Engineer: The surface this nanobody covers on ribonuclease VapC from Alphaproteobacteria is a hydrophobic patch of helices and loops, bordered by charged side chains.

The target sequence is MSDPLLLDTCAVIWIANDEAISKESREAIAAALTADDPVYVSPISAWEVGLLAARRRISLRMSPEKWFDRLLGAPGLRLAEMSPNVLIASSFLPGETPADPADRIILATARELDLRIVTRDRRLLAYADSGYCRALAC

The starting nanobody is EVQLVESGGGLVQPGRSLTLSCAASGFDSNVPPDGWYRQAPGKQRELVAAIWFTLPVYADSVKGRFTISRDNAKNSIYLQMNSLRPEDTALYYCAAKNSRSGEYYWGQGTQVTVSS

Backbone model:
């Protein structure tokens, strides 16, 4: 059985750069793709990739725009809708929430669309462990 | 315009092997072929194998028997099909996804028939 997935910014960069990810994450991605369930990335991740590249925190082999365009060409990968409802909900998340706006938008997106977050961010994993969303360590 | 050309299909006996190839040609954009699909008569088209970035993904029915690979320099993907079974009989398509529209480009397909 598969779940629709949401990759956080670090997960998508890690995967696109051919870095090793957990067996559980590889299996979850494969299950989603073969079941024709979407694997999402948030538009906020495009903003984060651009910022990281501008600040030289990551090195891309092409412009951030072209890099993200190629990302969206992956089979079954879809851009999650970042609606006003999601954006507003990001300010009213229950529980102990991360302060970072991108993390909050990713959490709100996952909650609104009922997605499992694929992430290495310990703050997102801790939030999921509190029961407010679902996550998978990559 | 992107064009996808599949080759390598044929009639083979059960237990034998085939290698399918798909070459993409067209404009300069990065719309590489990324997956193999198949459609048997009266069935829906199904994913057989895809390369998701560098991660190969396989349908359960072909795991351990089929291997997908990519040659980025030739803008081509391949499907090595070992231990073929009669139920692998289908029209095999390669596909590439347009990153902006989300629409898929398809080739015309190459027929694989596994029969005694």
């Amino acid at each position: 059985m598969s779940d629709p997935l949401l990759l956080d910014t670090c997960a998508v960069i890690w995967i696109a750069n051919d870095e090793a990810i957990s067996k559980e994450s590889r299996e979850a991605i494969a299950a989603a793709l073969t079941a024709d369930d979407p694997v999402y990335v948030s538009p906020i991740s495009a903003w984060e990739v651009g910022l990281l590249a501008a600040r030289r925190r990551i090195s891309l082999r092409m412009s951030p725009e072209k890099w993200f365009d190629r990302l969206l060409g992956a089979p079954g990968l879809r851009l999650a809708e970042m609606s006003p409802n999601v954006l507003i909900a990001s300010s009213f998340l229950p529980g102990e929430t991360p302060a970072d706006p991108a993390d909050r938008i990713i959490l709100a997106t996952a909650r609104e669309l009922d997605l499992r977050i694929v992430t290495r961010d310990r703050r997102l994993l801790a939030y999921a462990d509190s029961g407010y969303c679902r996550a998978l360590a990559c | 315009e992107v064009q996808l050309v599949e080759s390598g299909g044929g009639l083979v006996q059960p237990g034998r092997s085939l290698t399918l190839s798909c070459a993409a040609s067209g404009f300069d954009s990065n719309v590489p072929p990324d997956g193999w699909y198949r459609q048997a008569p009266g069935k829906q088209r199904e994913l057989v194998a895809a390369i998701w970035f560098t991660l190969p993904v396989y349908a359960d029915s072909v795991k351990g028997r089929f291997t997908i690979s990519r040659d980025n320099a030739k803008n081509s993907i391949y499907l090595q099909m070992n231990s073929l079974r009669p139920e692998d009989t289908a029209l095999y398509y390669c596909a590439a996804k347009n990153s902006r529209s989300g629409e898929y480009y398809w080739g015309q397909g190459t027929q694989v028939t596994v029969s005694s």

How should I read the results?

Analyst: Every structure and change in binding here is a computed prediction, with nothing measured at the bench. Numbering runs sequentially along each chain, without an antibody scheme. Replacements are always in the binder, and each mutant is built on and compared with the incumbent, the best design so far.

Engineer: Take isoleucine in place of Trp52 and valine in place of Phe53, both in CDR2.

Analyst: Trp52 lies against target Ile15, Ile29, Leu33, Val39, Ala74, Pro75 and Leu77, and Phe53 against Ile15, Ala16, Leu71, Ala74 and Leu77. Predicted affinity is about the same, so the starting design stays. The smaller pair reaches less of the patch, but binder Ala50 gains target Pro75 and binder Thr54 bonds to the target's Ile15 backbone, which may compensate.

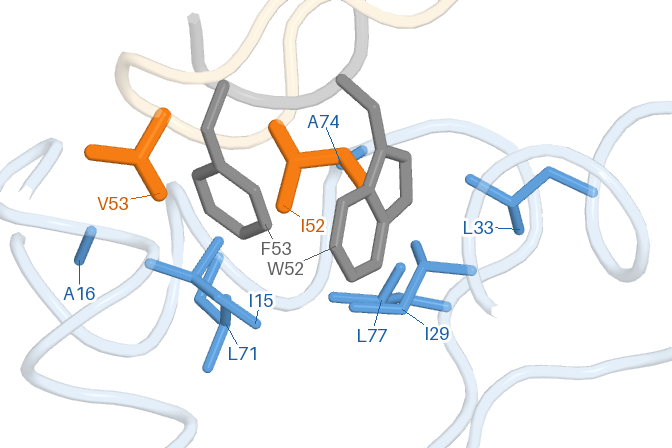
Isoleucine in place of Trp52 and valine in place of Phe53, with old side chains gray, new ones orange and target residues, including Ile15, Leu33 and Leu71, blue. Each close-up shows one of several predicted models, with close polar atoms joined by dashes; a bond that most other predictions lack is treated as absent in the text.

Engineer: What about phenylalanine in place of Pro32 in CDR1, with isoleucine in place of Val57 in CDR2?

Analyst: Pro32 has no steady contact, and Val57 rests on target Ala30 and Leu33. The modelled interface improves, and both replacements carry forward. Ile57 keeps the same partners, while Phe32 lies against target Arg70, which also gains a salt bridge to binder Asp34. Aromatic rings suit arginine's flat, charged group, so engaging Arg70 plausibly helps, though neither replacement is tested alone.

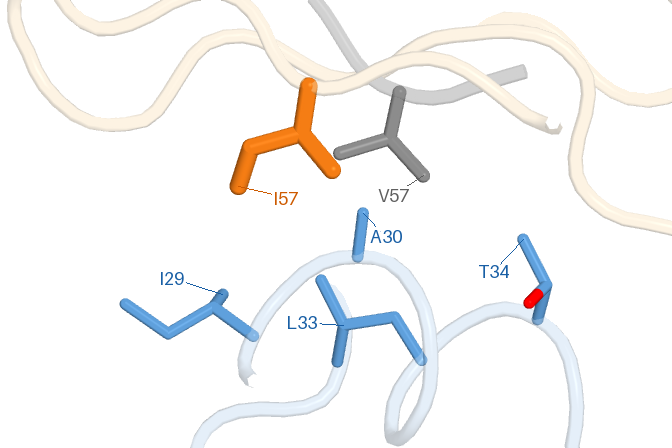
Isoleucine in place of Val57, near target Ala30 and Leu33.

Engineer: And histidine in place of Asn30 in CDR1, with arginine in place of Leu55 in CDR2?

Analyst: Asn30 lacks a stable partner, while Leu55 touches target Ile15 and Arg26. Predicted affinity is higher, making this the incumbent. His30 hydrogen-bonds to target Asp69. Arg55 forms a salt bridge with target Asp18 and bonds to the backbone of Ile15 and Glu19. Either set of polar contacts could account for the gain.

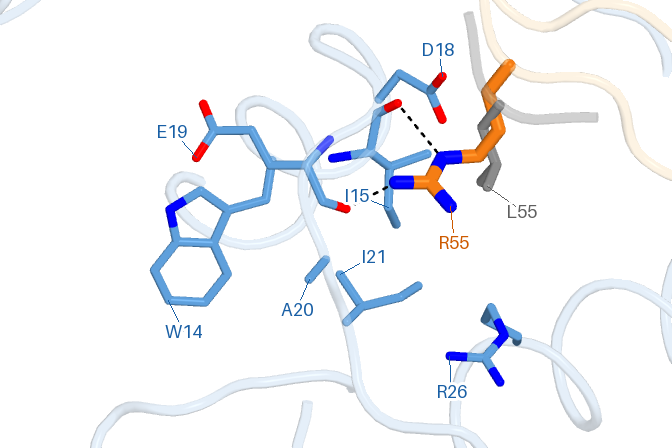
Arginine in place of Leu55, near target Ile15, Asp18 and Glu19.

Engineer: How does threonine in place of Asp34 fare, alongside valine in place of Arg55?

Analyst: Asp34, in CDR1, pairs with target Arg70 and touches Pro75; Arg55 holds target Asp18 and the nearby backbone. The modelled interface deteriorates sharply. Thr34 keeps only Pro75, and Val55 merely grazes target Asp18 and Arg26. Losing both salt bridges and the backbone bonds is the likely cost.

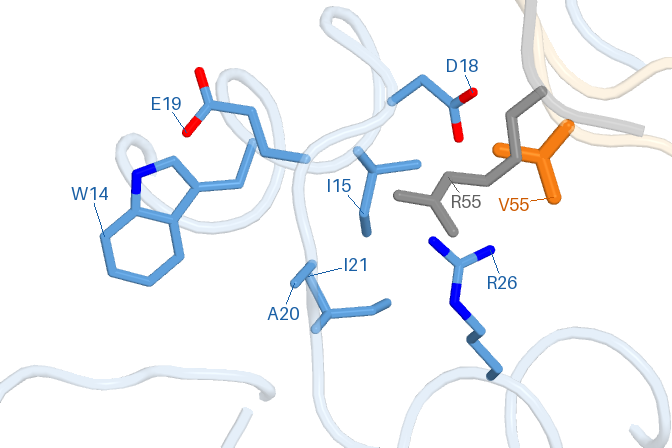
Valine in place of Arg55, near target Asp18 and Arg26.

Engineer: Suppose glutamate goes in place of Phe53, and tyrosine in place of Ala59.

Analyst: In the incumbent, Phe53 sits among target Ala16, Trp67, Arg70 and Leu71, and Ala59, also in CDR2, brushes target Thr34. This mutant has lower predicted affinity. Glu53 gains a salt bridge to target Arg61 and Tyr59 settles against Thr34, but putting a charge among hydrophobic neighbors may cost more than those contacts return.

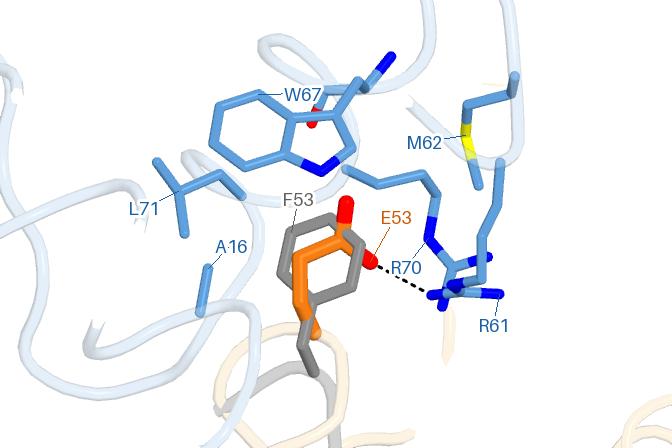
Glutamate in place of Phe53, near target Arg61, Trp67 and Leu71.

Engineer: In CDR3, what follows from threonine in place of Lys97 and tyrosine in place of Ser99?

Analyst: Lys97 hydrogen-bonds to the target backbone at Leu72, Ala74 and Leu77, and Ser99 to target Asp69. Predicted affinity is far lower. No reliable pose emerges, so the new contacts are unknown. Threonine is presumably too short to reach those backbone groups, and tyrosine may crowd the serine's site.

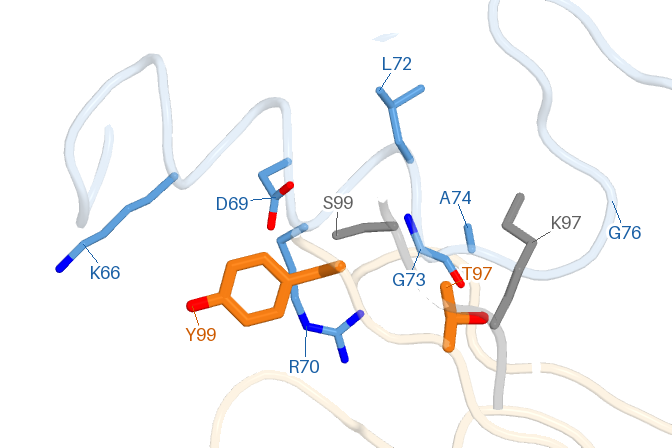
Threonine in place of Lys97 and tyrosine in place of Ser99, laid onto the incumbent's pose near target Asp69, Leu72 and Ala74.

Engineer: Consider tyrosine in place of Asp34 with phenylalanine in place of Trp52.

Analyst: Asp34 bridges to target Arg70, while Trp52 covers the hydrophobic patch and bonds to the target's Pro75 backbone. The modelled interface deteriorates greatly. Tyr34 touches Pro75 but makes no salt bridge. Phe52 keeps most of the packing, missing target Val39 and the hydrogen bond. Since isoleucine is tolerated at 52 in another pairing, I suspect position 34 more.

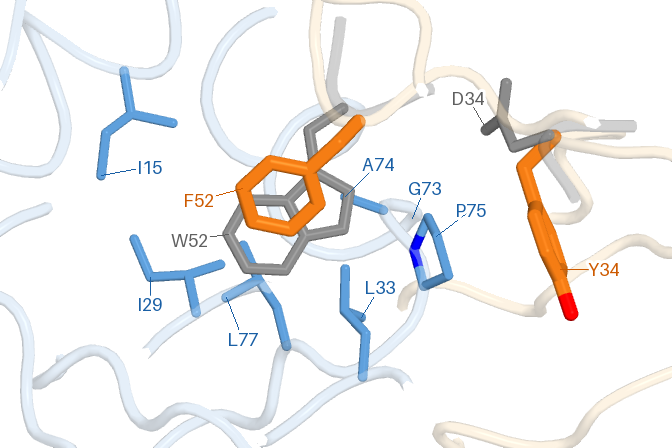
Tyrosine in place of Asp34 and phenylalanine in place of Trp52, near target Ile15, Leu33 and Pro75.

Engineer: What of valine in place of Phe53, this time with glutamine in place of Gly102 in CDR3?

Analyst: Phe53 contacts target Ala16, Trp67, Arg70 and Leu71; Gly102 touches nothing consistently. The modelled interface improves, and this mutant becomes the incumbent. Val53 retains all those partners except Trp67, and Gln102 hydrogen-bonds to the target's Leu72 backbone. That added bond may explain the gain, although valine's share cannot be separated.

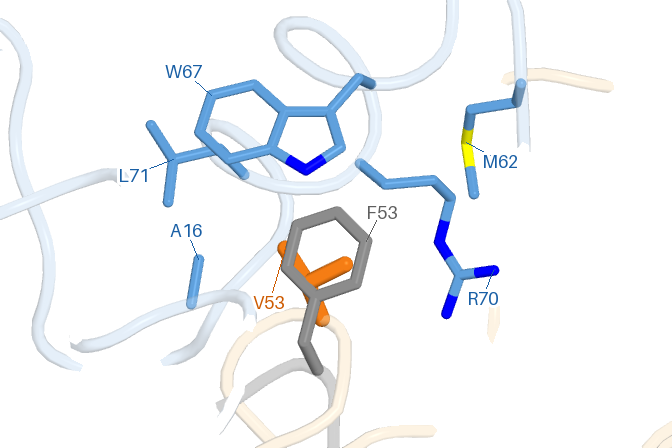
Valine in place of Phe53, near target Ala16, Arg70 and Leu71.

Engineer: How about histidine in place of Arg55 and methionine in place of Gln102?

Analyst: Arg55 engages target Ile15, Asp18 and Glu19, and Gln102 bonds to target Leu72. Predicted affinity is much lower. His55 finds no lasting contact, and Met102 leans on Leu72 without a hydrogen bond. Packing alone apparently cannot make up for the polar contacts lost.

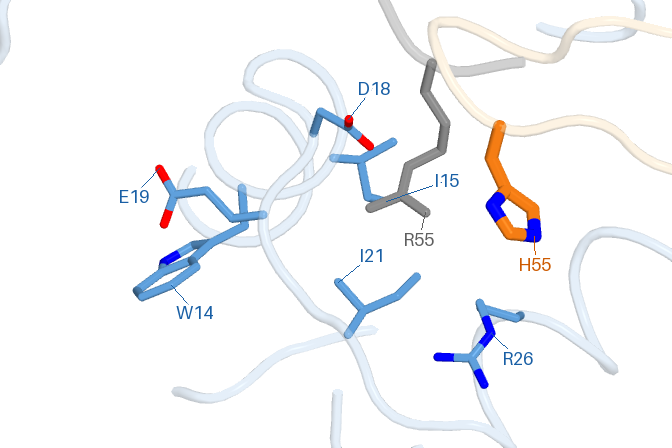
Histidine in place of Arg55, near target Ile15, Asp18 and Glu19.

Engineer: And lysine in place of Asp34, with threonine in place of Ser99?

Analyst: Asp34 pairs with target Arg70, while Ser99 bonds to target Asp69 and touches Leu72. Here the modelled interface deteriorates severely. Lys34 keeps only target Pro75, Thr99 meets target Asp69 and Gly73 without bonding, and binder Phe32 and Val53 both lose Arg70. The reversed charge probably repels that arginine.

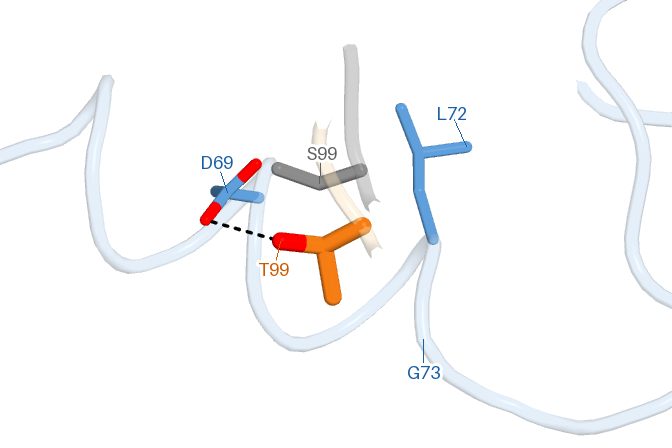
Threonine in place of Ser99, near target Asp69, Leu72 and Gly73.

Engineer: What happens with asparagine in place of Asp34 and leucine in place of Trp52?

Analyst: Asp34 supplies the bridge to target Arg70, and Trp52 spans the hydrophobic patch. Predicted affinity is lower. Asn34 trades the bridge for a bond to the target's Gly73 backbone, and Leu52 reaches only target Ile15 and Leu33. Both the missing charge and the thinner packing may contribute.

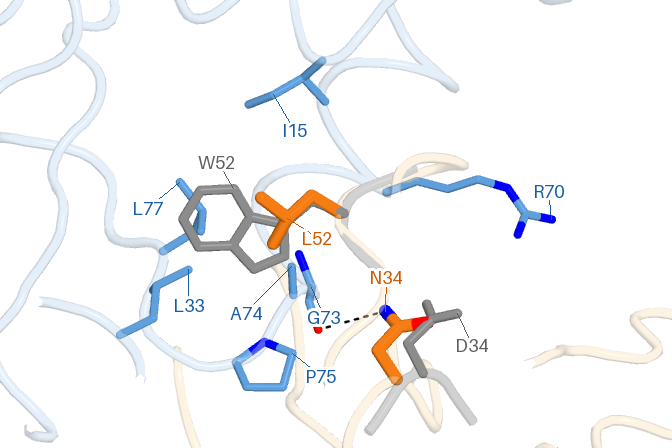
Asparagine in place of Asp34 and leucine in place of Trp52, near target Ile15, Leu33, Arg70 and Gly73.

Engineer: Take tryptophan in place of Asp34, with isoleucine in place of Tyr104 in CDR3.

Analyst: Both old residues touch target Pro75, with Asp34 also bridging to Arg70 and Tyr104 bonding to the Gly76 backbone. The modelled interface deteriorates by a wide margin. Trp34 keeps Pro75 without the bridge, and Ile104 makes no steady contact. A new salt bridge from binder Arg100 to target Glu65 seems insufficient to offset those losses.

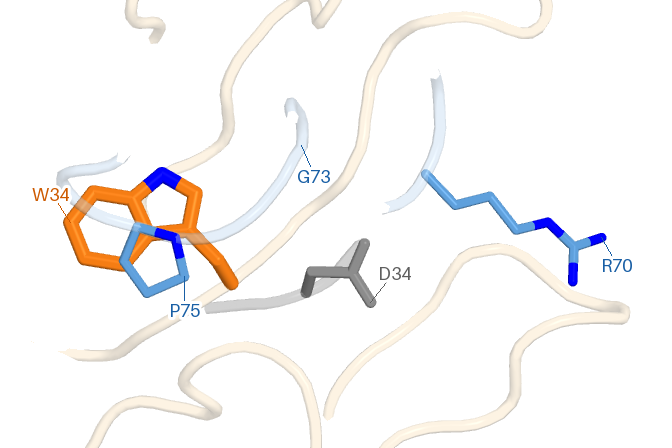
Tryptophan in place of Asp34, near target Arg70, Gly73 and Pro75.

Engineer: What if phenylalanine goes in place of both Arg55 and Gln102?

Analyst: Arg55 bonds to target Ile15, Asp18 and Glu19, and Gln102 to target Leu72. The result is lower predicted affinity. Phe55 shifts to target Ile21, Arg26 and Ile29, and Phe102 lies against target Leu72 and Leu79. Neither ring can donate the old hydrogen bonds, and binder Asp34 loses its salt bridge too, which together probably outweighs the new packing.

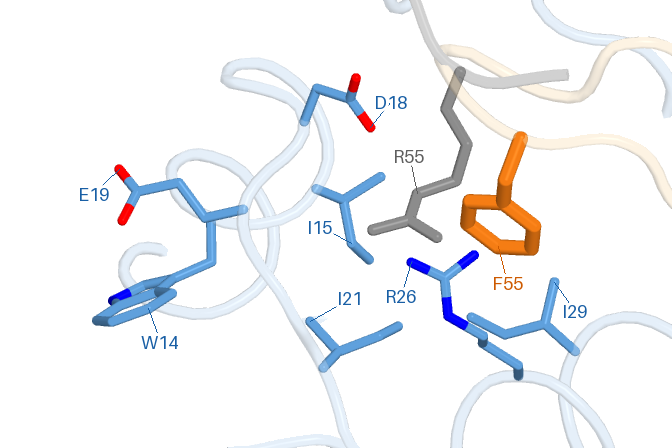
Phenylalanine in place of Arg55, near target Ile21, Arg26 and Ile29.

Engineer: How does glutamine in place of Phe32 do, with lysine in place of Ser99?

Analyst: Phe32 rests on target Arg70, and Ser99 bonds to target Asp69. Predicted affinity ends up far lower. Gln32 has no stable partner, and Lys99 touches target Asp69 and Gly73 without forming the salt bridge its charge might suggest. Binder His30 and Asp34 also lose their bonds to Asp69 and Arg70, so the grip on this helix appears to loosen broadly.

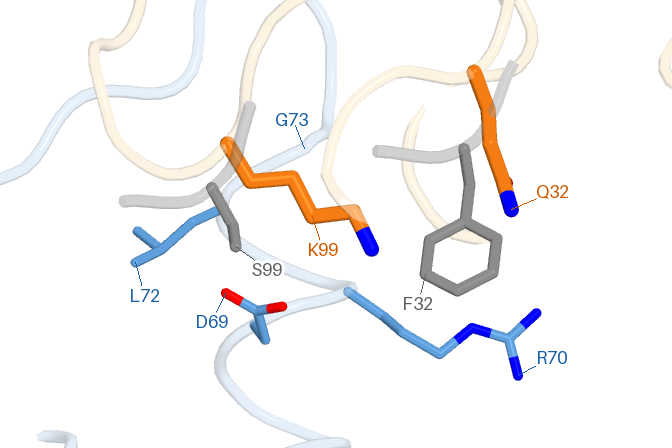
Glutamine in place of Phe32 and lysine in place of Ser99, near target Asp69, Arg70 and Gly73.

Engineer: Consider arginine in place of Ala50 in CDR2, with leucine in place of Arg100 in CDR3.

Analyst: Ala50 sits against target Pro75, while Arg100 only skims target Asp69. The modelled interface deteriorates steeply. Leu100 remains peripheral, and Arg50 adds a salt bridge to target Asp36 and a bond to the Leu33 backbone. However, binder Asp34 loses its bridge, and framework residues Tyr37 and Leu47 lose target Pro75 and Leu33, respectively. The long arginine may unseat its neighbors.

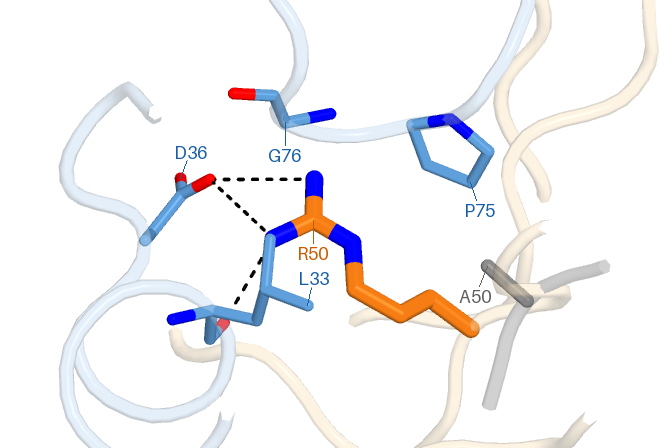
Arginine in place of Ala50, near target Leu33, Asp36 and Pro75.

Engineer: And arginine in place of Trp52, with methionine in place of Lys97?

Analyst: Trp52 occupies the hydrophobic patch, and Lys97 bonds to the backbone of target Leu72, Ala74 and Leu77. Predicted affinity is much lower, and the pose is too uncertain to assign contacts. Arginine would bring charge into a nonpolar site, and methionine cannot donate lysine's hydrogen bonds, so either could be responsible.

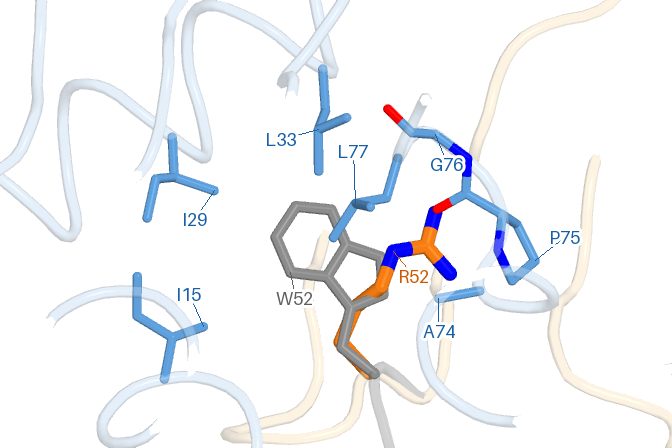
Arginine in place of Trp52, laid onto the incumbent's pose near target Ile15, Leu33 and Leu77.

Engineer: What about asparagine in place of Arg55 and lysine in place of neighboring Pro56?

Analyst: Arg55 pairs with target Asp18 and bonds to the nearby backbone, while Pro56 hardly reaches Asp18. The modelled interface holds about level, and the incumbent stays. Lys56 has no steady contact, but Asn55 bonds to the backbone of target Ile15 and Ala16. This suggests that backbone hydrogen bonds can serve here without a salt bridge.

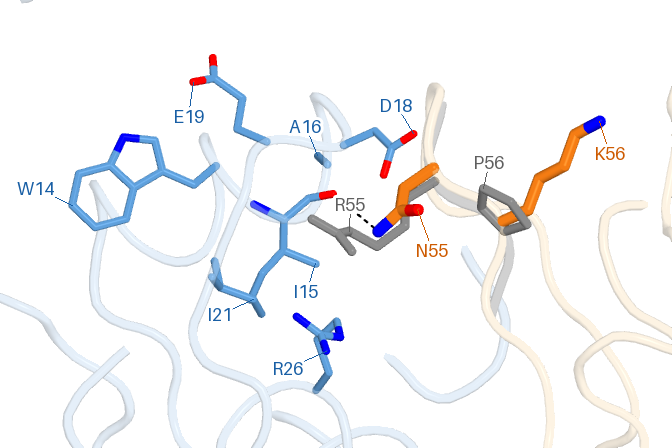
Asparagine in place of Arg55 and lysine in place of Pro56, near target Ile15, Ala16 and Asp18.

Engineer: Which design comes out best overall?

Analyst: It has histidine in place of Asn30, phenylalanine in place of Pro32, valine in place of Phe53, arginine in place of Leu55, isoleucine in place of Val57 and glutamine in place of Gly102. Its predicted affinity is far higher than the starting design's, and its interface is confidently modelled.

Its sequence is EVQLVESGGGLVQPGRSLTLSCAASGFDSHVFPDGWYRQAPGKQRELVAAIWVTRPIYADSVKGRFTISRDNAKNSIYLQMNSLRPEDTALYYCAAKNSRSQEYYWGQGTQVTVSS

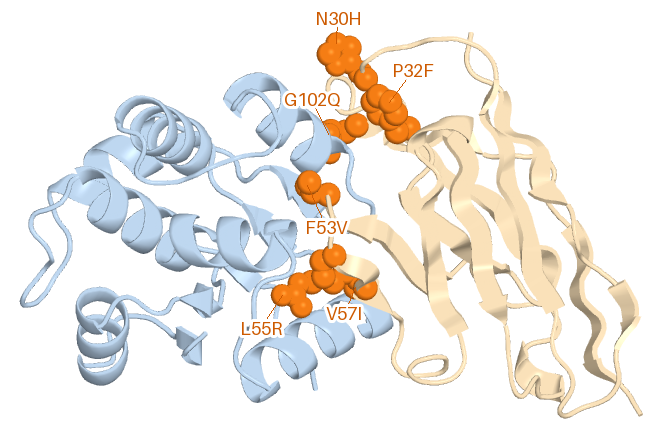
The whole final complex, with the target pale blue, the binder pale orange and side chains that differ from the start as orange spheres.

Engineer: So what does this target want from a binder?

Analyst: Replacements come in pairs, so individual preferences are inferences. The predictions favor hydrophobic side chains at binder positions 52 and 53, facing target Ile15, Leu33, Leu71 and Leu77, though they need not be aromatic. Around that core, they favor hydrogen-bond donors to the target's backbone: Lys97, Gln102 and Tyr104 along the stretch from Leu72 to Leu77, and arginine or asparagine at 55 beside Ile15. Binder Asp34 and Phe32 suit target Arg70, while binder His30 and Ser99 suit target Asp69.

The predictions disfavor charge at 52 or 53, larger residues at 50 or 99, nonpolar replacements for the backbone donors, and losing the negative charge at 34. They also warn against adding a peripheral salt bridge at the expense of these contacts.